Target, large ribosomal subunit protein uL1 from Thermus thermophilus: PKHGKRYRALLEKVDPNKIYTIDEAAHLVKELATAKFDETVEVHAKLGIDPRRSDQNVRGTVSLPHGLGKQVRVLAIAKGEKIKEAEEAGADYVGGEEIIQKILDGWMDFDAVVATPDVMGAVGSKLGRILGPRGLLPNPKAGTVGFNIGEIIREIKAGRIEFRNDKTGAIHAPVGKASFPPEKLADNIRAFIRALEAHKPEGAKGTFLRSVYVTTTMGPSVRINPHS

Starting design, a 63-residue minibinder: EEEFTLEELEKGWDERLEELLEDFDRIYRERGYDGGIEDYDYAWAEWMEEAIERVERELRERR

A model of the two together, with the target as the first chain:
């Protein structure tokens, strides 16, 4: 598990025994983001949950106050006048049930899928095996199914993110780009953390946020105090 | 041809969404599934036709 010279130099900038404030970490990640592209900043949290229990899964959404810093390609699947509503809200691709065959044929040029409830039977039955494993299957709890399709699309375009725990009880979310001013990164990090705490399951015992880290795409992780 | 307009369905759906979510969560637990979020989403997608039918049933009862 050897790292290259660049990564090892970055490790020298991080104290592995220090828990940084959110503001400190926001400034530090800008120093750690040395790749030739604008790195994504992510937050990683280890949750005090039993992920095998369906009533302890953590799932929700949060609107990041400063957005993600990238364009999200939204596919909307709807019927009737909801198609025009989706187009007007800025969906990158819009269609009725006919677009399902295009996806079955291998077209996957989207980052998010939203749907009205009245098409979800077809979407679930025909696309569940394709979209589910990729985390793209629309769901009312994820806020990606609803008749208010335009509002949903606008929220996603404005920087609403979905978060959900993995099988190990960890949760991961993008909170912006390394090029963001540190103040904006800190605001987004705090918004995500507040949303996580608001979704603590009733059955979870002990410390809910066991550890929280901030990383860039190519950089080492920085442990943070989530309440700072 | 359509029994309810999109506007009627939208209003009925919005009014019942919280109850539908609670009902589905109870049904999902009673099935004994212990899968992750992916299995939950598959089950929800399969149940969506029933969810719409419940909304339509209530709309008929209001007539």
């Amino acid at each position: 598990p050897k790292h290259g010279k660049r990564y090892r130099a970055l490790l020298e900038k991080v104290d592995p025994n220090k828990i940084y404030t959110i503001d400190e970490a926001a400034h530090l990640v800008k120093e750690l983001a040395t790749a030739k592209f604008d790195e994504t900043v992510e937050v990683h949290a280890k949750l005090g949950i039993d992920p095998r229990r369906s009533d302890q899964n953590v799932r929700g959404t949060v609107s990041l106050p400063h957005g993600l810093g990238k364009q999200v390609r939204v596919l909307a699947i709807a019927k009737g006048e909801k198609i025009k509503e989706a187009e007007e809200a800025g969906a990158d691709y819009v269609g009725g049930e006919e677009i399902i065959q295009k996806i079955l044929d291998g077209w996957m040029d989207f980052d998010a899928v939203v749907a009205t409830p009245d098409v979800m039977g077809a979407v679930g039955s025909k696309l569940g095996r394709i979209l589910g494993p990729r985390g793209l299957l629309p769901n009312p709890k994820a806020g990606t199914v609803g008749f208010n399709i335009g509002e949903i699309i606008r929220e996603i375009k404005a920087g609403r993110i979905e978060f959900r725990n993995d099988k190990t009880g960890a949760i991961h979310a993008p909170v912006g780009k390394a090029s963001f001013p540190p103040e904006k990164l800190a605001d987004n990090i705090r918004a995500f953390i507040r949303a996580l705490e608001a979704h603590k399951p009733e059955g979870a015992k002990g410390t809910f946020l066991r550890s929280v880290y901030v990383t860039t795409t190519m950089g080492p992780s920085v442990r943070i105090n989530p309440h700072s | 041809e359509e029994e309810f307009t999109l506007e009627e369905l939208e209003k009925g759906w919005d009014e019942r969404l919280e109850e539908l979510l609670e009902d589905f969560d109870r049904i999902y637990r009673e099935r004994g599934y212990d899968g992750g979020i992916e299995d939950y989403d598959y089950a929800w997608a399969e149940w969506m036709e029933e969810a719409i039918e419940r909304v339509e049933r209530e709309l008929r009862e209001r007539r």

The site on the target combines a hydrophobic patch (Pro117, Met120, Pro140, Phe147) with basic residues (Arg59, Lys82, Lys141, Arg164) and a glycine-rich helical stretch around Gly128. The binder lays two helices across it. Every structure and binding outcome described here is computed, with nothing measured. Each variant is made from, and compared with, the template, meaning the best design so far.

E10W+W13M+Y42I+M48Y gives a large predicted loss. The binder gives up the salt bridge from Glu10 to target Lys82 and the hydrogen bond from Tyr42 to the backbone of target Gly128. Met13 also fails to replace Trp13 against target Pro117 and Phe147. A new hydrogen bond from Tyr48 to the target's Pro117 backbone apparently cannot compensate.

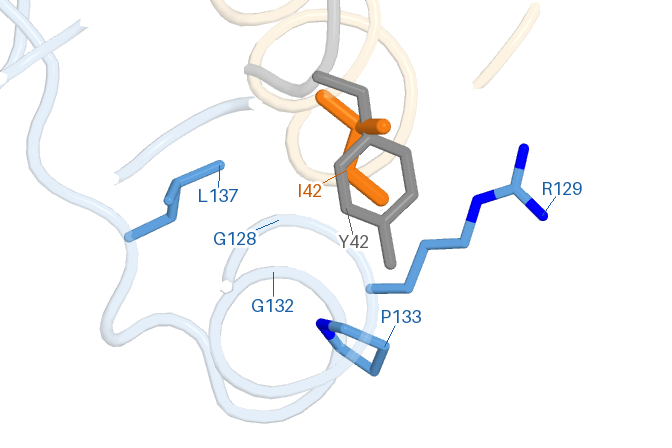
Y42I beside target Gly128 and Gly132, with the old side chain gray, the new one orange and target residues blue. In every panel, a dashed line is a polar contact in that particular model; the discussion ignores those that don't recur across predictions.

W44A+M48F is predicted to destabilize the complex severely. In the template, Trp44 rests on target Pro140, and Met48 lies against target Pro117, Met120 and Pro140. The variant cannot be placed reliably, perhaps because shrinking one side chain and stiffening its neighbor spoils their joint fit.

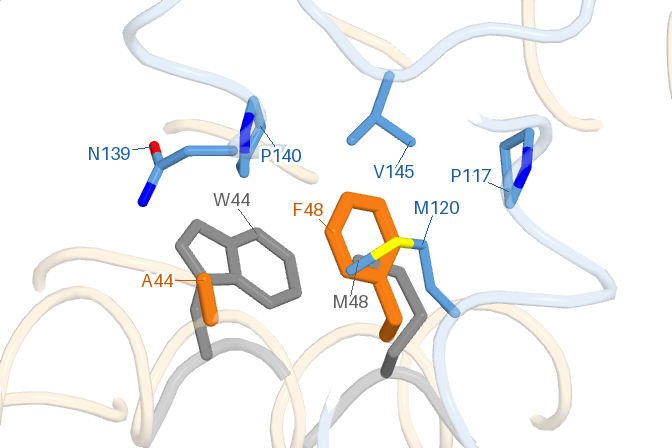
W44A+M48F near target Pro117, Met120 and Pro140.

D34Y+Y40E+W44M is far less likely to bind, by the model. It removes the binder's Tyr40, which hydrogen-bonds to target Lys141, and Trp44, which covers target Pro140. No dependable binding position emerges, so the new contacts cannot explain the result.

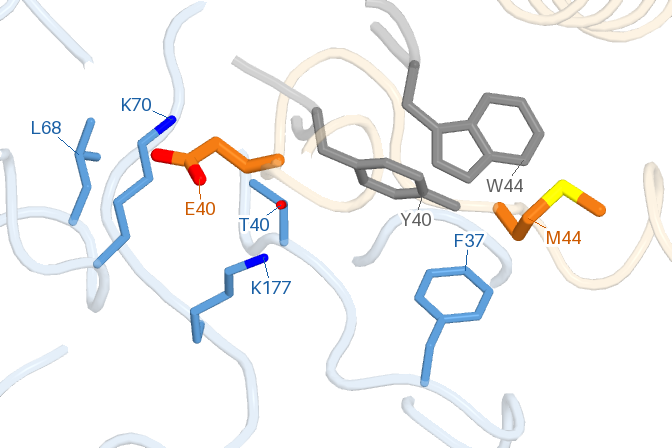
Y40E+W44M near target Phe37, Leu68 and Lys70, with the old binder laid onto the new pose.

With W13F+Y42R+I52M, predicted binding is probably reduced. Binder Phe13 keeps the tryptophan's partners, and Arg42 keeps the hydrogen bond to target Gly128 while shifting its packing to target Arg129. However, Met52 lacks the isoleucine's contact with target Pro117, and binder Leu9 leaves target Phe147. Thinner coverage of the hydrophobic patch may be the cost.

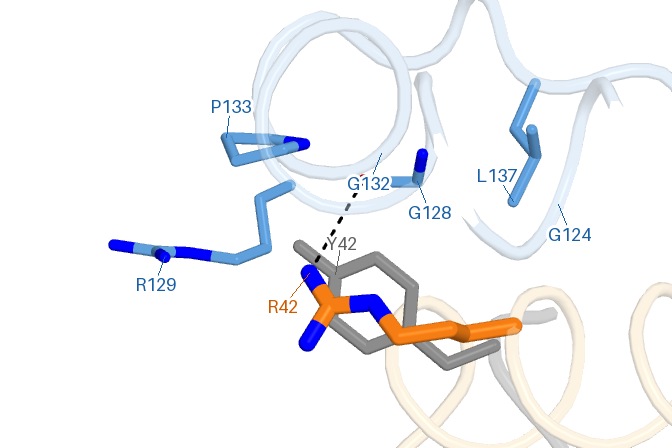
Y42R beside target Gly128, Arg129 and Gly132.

E10Y+W44Q leaves predicted binding about unchanged. Binder Tyr10 lies against target Lys82 and Phe147 without the former salt bridge, while Gln44 trades packing on target Pro140 for a hydrogen bond to target Asn139. In this combination, neither the salt bridge nor the tryptophan appears essential.

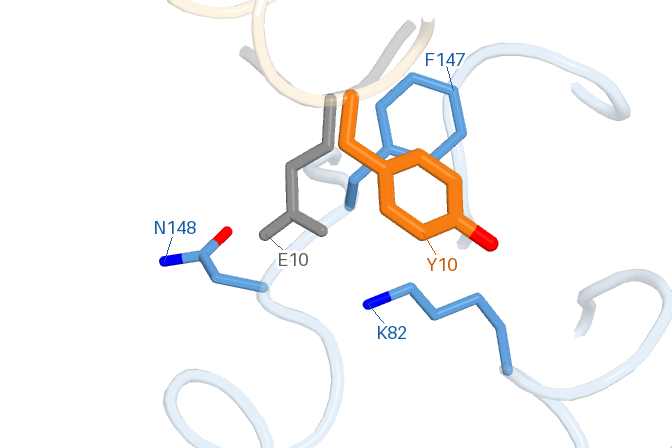
E10Y beside target Lys82 and Phe147.

L6Y+I27Q+W44L+I52M brings a predicted gain and becomes the template. Binder Tyr6 keeps the leucine's contacts with target Glu81 and Phe147, adds target Lys82, and hydrogen-bonds to the target's Asp118 and Lys79 backbone. A ring tipped with a hydroxyl suits this polar rim of the hydrophobic patch. Binder Leu44 and Met52 retain their predecessors' partners, and Gln27 makes no stable contact. Tyr6 is a plausible source of the gain, although it is not tested alone.

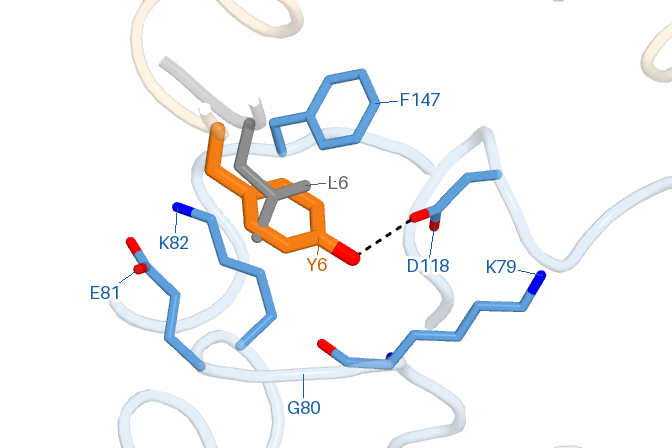
L6Y among target Lys79, Glu81, Lys82, Asp118 and Phe147.

Y6Q+E10Y+I37L+E46N is about as likely to bind as the template, by the model. Binder Gln6 loses the tyrosine's network, and Leu37 keeps target Arg59 and Arg164 but drops Asn57. In possible compensation, Tyr10 lies against target Lys82 and Phe147, and Asn46 hydrogen-bonds to the backbone of target Ser125.

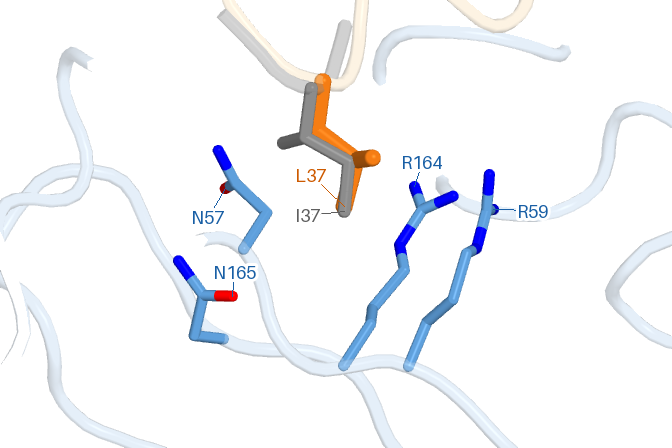
I37L beside target Asn57, Arg59 and Arg164.

Predicted binding is essentially unchanged by D25E+Y40E. Binder Glu25 preserves the salt bridge to target Lys141, and Glu40 forms another in place of the tyrosine's packing and hydrogen bond. This lysine seems to accept either kind of partner, so Y40E alone need not explain the earlier loss that included it.

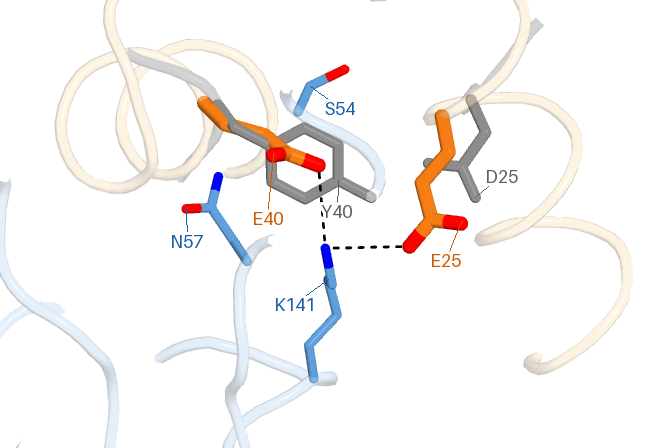
D25E+Y40E near target Ser54 and Lys141.

G36Q+L44M+M48V+E49T produces a slight predicted loss. Binder Met44 reaches beyond target Pro140 to Asn139 and Lys141, Val48 keeps the methionine's partners, and Gln36 and Thr49 contribute little contact. Elsewhere, binder Tyr6 loses its hydrogen bond to target Lys79, which may matter, but the contacts offer no clear cause.

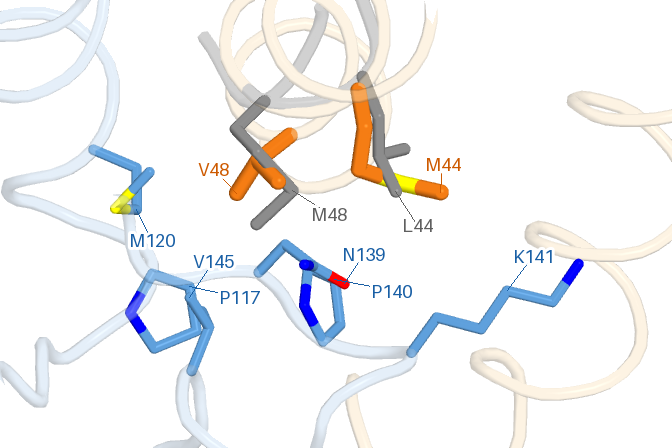
L44M+M48V near target Pro117, Met120, Pro140 and Lys141.

D34E+Y42R+E56K is predicted to stabilize the complex and is carried forward as the template. Binder Arg42 lies against target Gly128 and Arg129, as the tyrosine did. Glu34 gives up the aspartate's hydrogen bonds to target Ser54, and Lys56 has no lasting target contact. Binder Glu46 now meets target Gly124, but these small shifts do not readily explain the improvement.

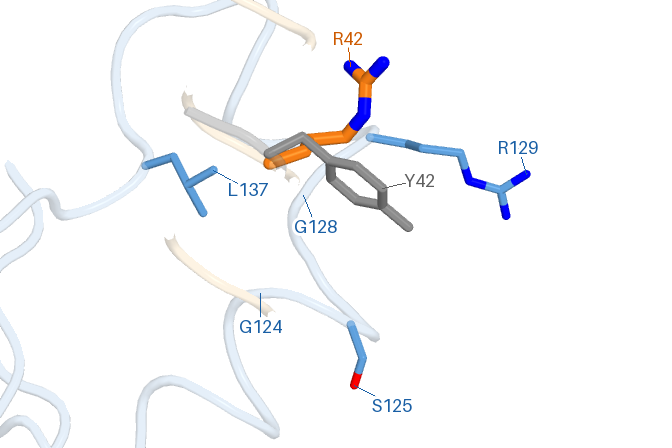
Y42R near target Gly124, Gly128 and Arg129.

Y6Q+A45R reduces predicted binding. Binder Gln6 only grazes the surface where tyrosine packed and hydrogen-bonded, and Leu9 slips off target Phe147. Arg45 keeps the alanine's contact with target Leu137 and adds Gly128. Since Y6Q was tolerated earlier, the loss may reflect either the absence of compensating changes or the bulk and charge of Arg45.

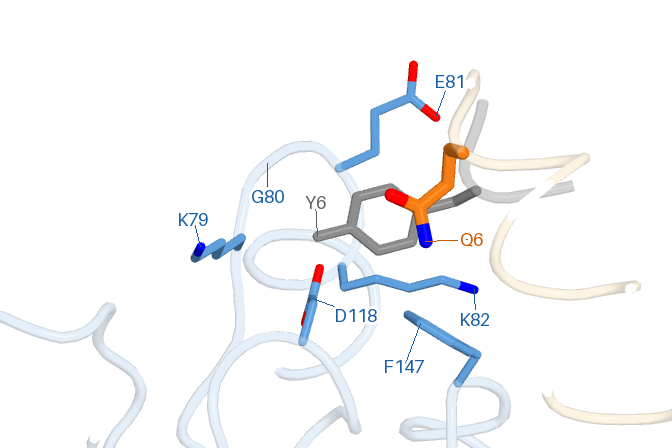
Y6Q beside target Lys82, Asp118 and Phe147.

E7A+Y33G yields a slight predicted gain, and both changes enter the template. Binder position 7 has no stable target contact before or after, and Gly33 loses the tyrosine's contact with target Ser54. Binder Met52 additionally reaches target Asp118. Glycine may ease the turn between the helices, though the contacts do not establish this.

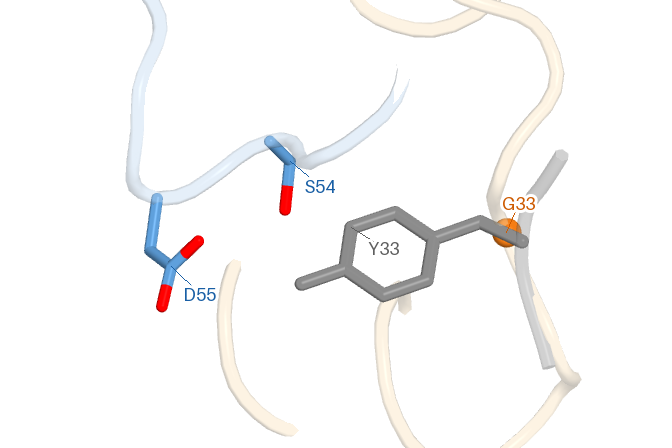
Y33G near target Ser54 and Asp55.

L17F+R42Q makes little difference to predicted binding. Binder Phe17 settles onto target Pro140, which leucine only brushed. Gln42 removes a positive charge next to target Arg129 and hydrogen-bonds to the target backbone at Gly124 and Arg129. Both look chemically favorable, yet together they bring no clear benefit.

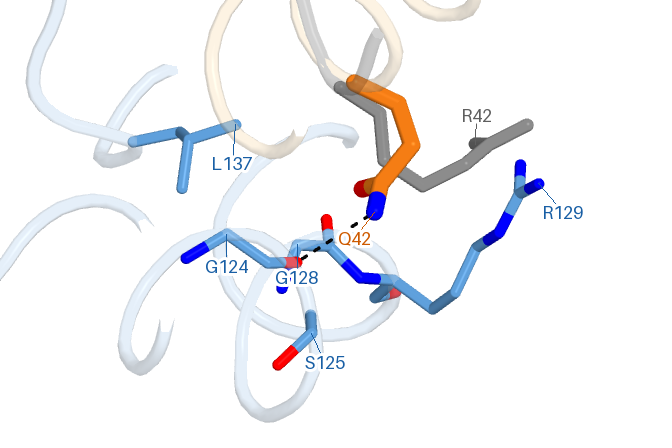
R42Q beside target Gly124, Gly128 and Arg129.

For E10L+W13I+E38Y+A45H, predicted binding is sharply reduced. The changes remove the salt bridge to target Lys82 and the aromatic ring on target Pro117 and Phe147. They also enlarge the side chains that faced target Pro133 and Leu137. The resulting arrangement is too uncertain to show which matters most.

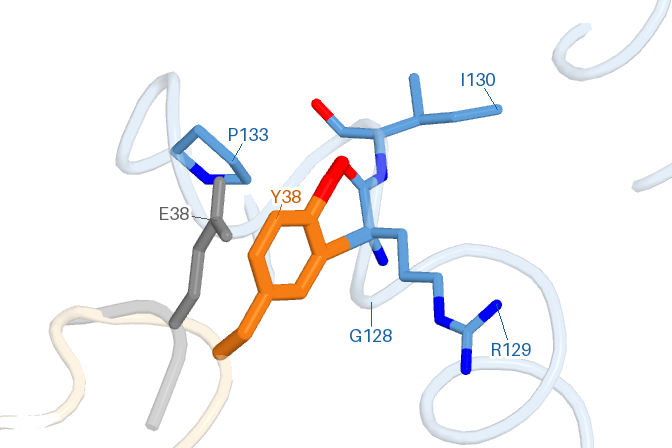
E38Y near target Arg129 and Pro133, with the old binder laid onto the new pose.

G36F+R42Y+M52I gives neither a clear predicted gain nor a loss. Binder Phe36 engages target Pro51, Arg52 and Lys167, where glycine made little contact, and Tyr42 extends to target Gly132 and Leu137. Ile52 keeps target Phe147 but loses Pro117 and Asp118, possibly offsetting the added packing.

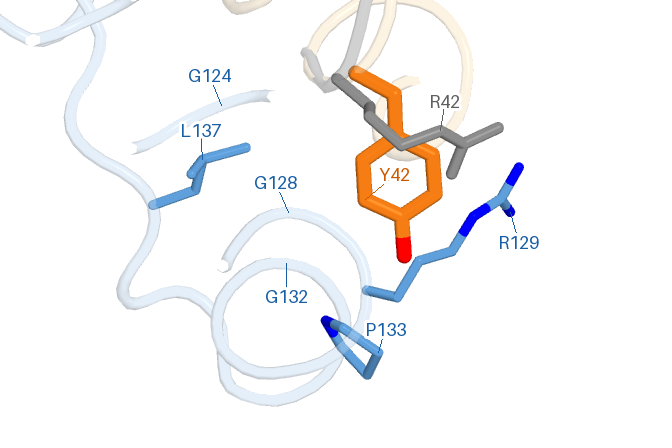
R42Y beside target Gly128, Arg129, Gly132 and Leu137.

With W13F+R16M+E18P+R57E, predicted binding stays about level. Binder Phe13 covers target Pro117 and Phe147 as tryptophan does, suggesting that a smaller aromatic ring suffices. The other changed positions have no persistent target contact in either design.

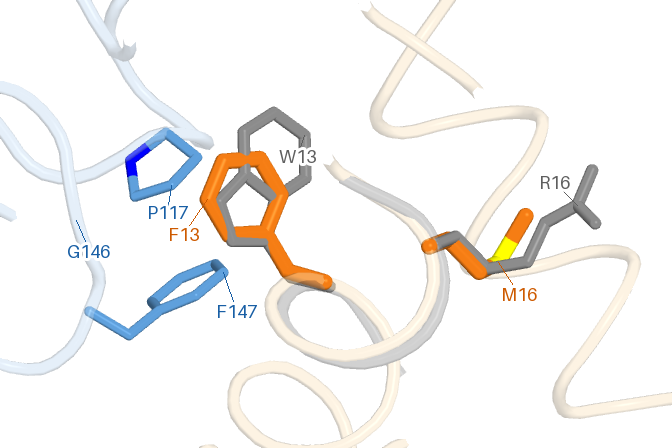
W13F+R16M with target Pro117, Gly146 and Phe147.

Y6R+R42Y+E49Y is much less likely to bind, by the model. Binder Arg6 forms a salt bridge with target Asp118 but loses the tyrosine's contacts with target Lys79, Lys82 and Phe147. Tyr42 scarcely reaches target Arg129, Tyr49 rests on target Gly121, and binder Tyr40 loses its hydrogen bond to target Lys141. The new charge pair seems unable to offset this widespread loosening.

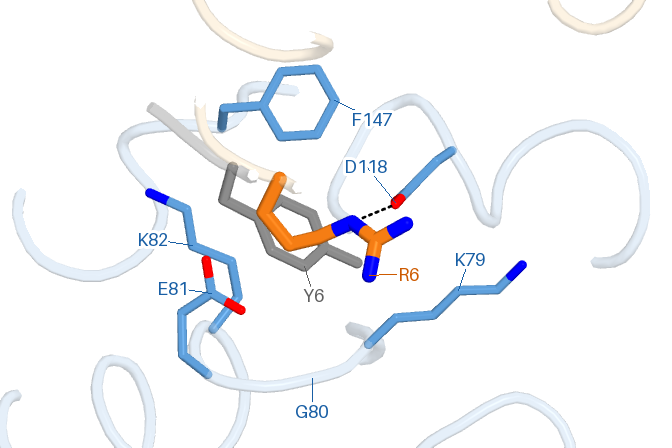
Y6R beside target Glu81, Asp118 and Phe147.

The best design overall is the template reached with E7A+Y33G. It carries L6Y+E7A+I27Q+Y33G+D34E+Y42R+W44L+I52M+E56K, has a confidently modelled interface, and shows a large predicted gain over the start.

Its sequence: EEEFTYAELEKGWDERLEELLEDFDRQYRERGGEGGIEDYDRALAEWMEEAMERVKRELRERR

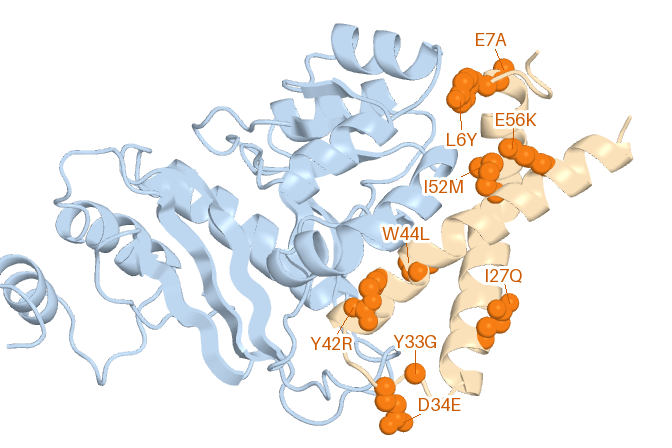
The whole final complex, with the target pale blue, the binder pale orange and side chains that differ from the start as orange spheres.

The predictions favor a binder that covers the target's hydrophobic patch and pairs with its polar rim. On the first helix, that means tyrosine at position 6 to reach target Lys79 and Asp118, with Leu9 and an aromatic residue at 13 against target Phe147. Position 10 appears to accept glutamate or tyrosine. On the second helix, Leu44, Met48 and Met52 supply nonpolar packing across target Pro140, Met120 and Pro117.

The favored designs meet the target's basic residues with acids: binder Asp41 pairs with target Arg59 and Arg164, though it is never varied, and aspartate or glutamate at 25 pairs with target Lys141, supported by tyrosine or glutamate at 40. Binder position 42 can accommodate arginine, glutamine or tyrosine, depending on the other changes.

The predictions disfavor combinations that put a nonaromatic residue at binder position 13, an aromatic ring at 48, a bulky residue at 45 or arginine at 6. Each of these appears only alongside other changes, so they are cautions rather than isolated effects.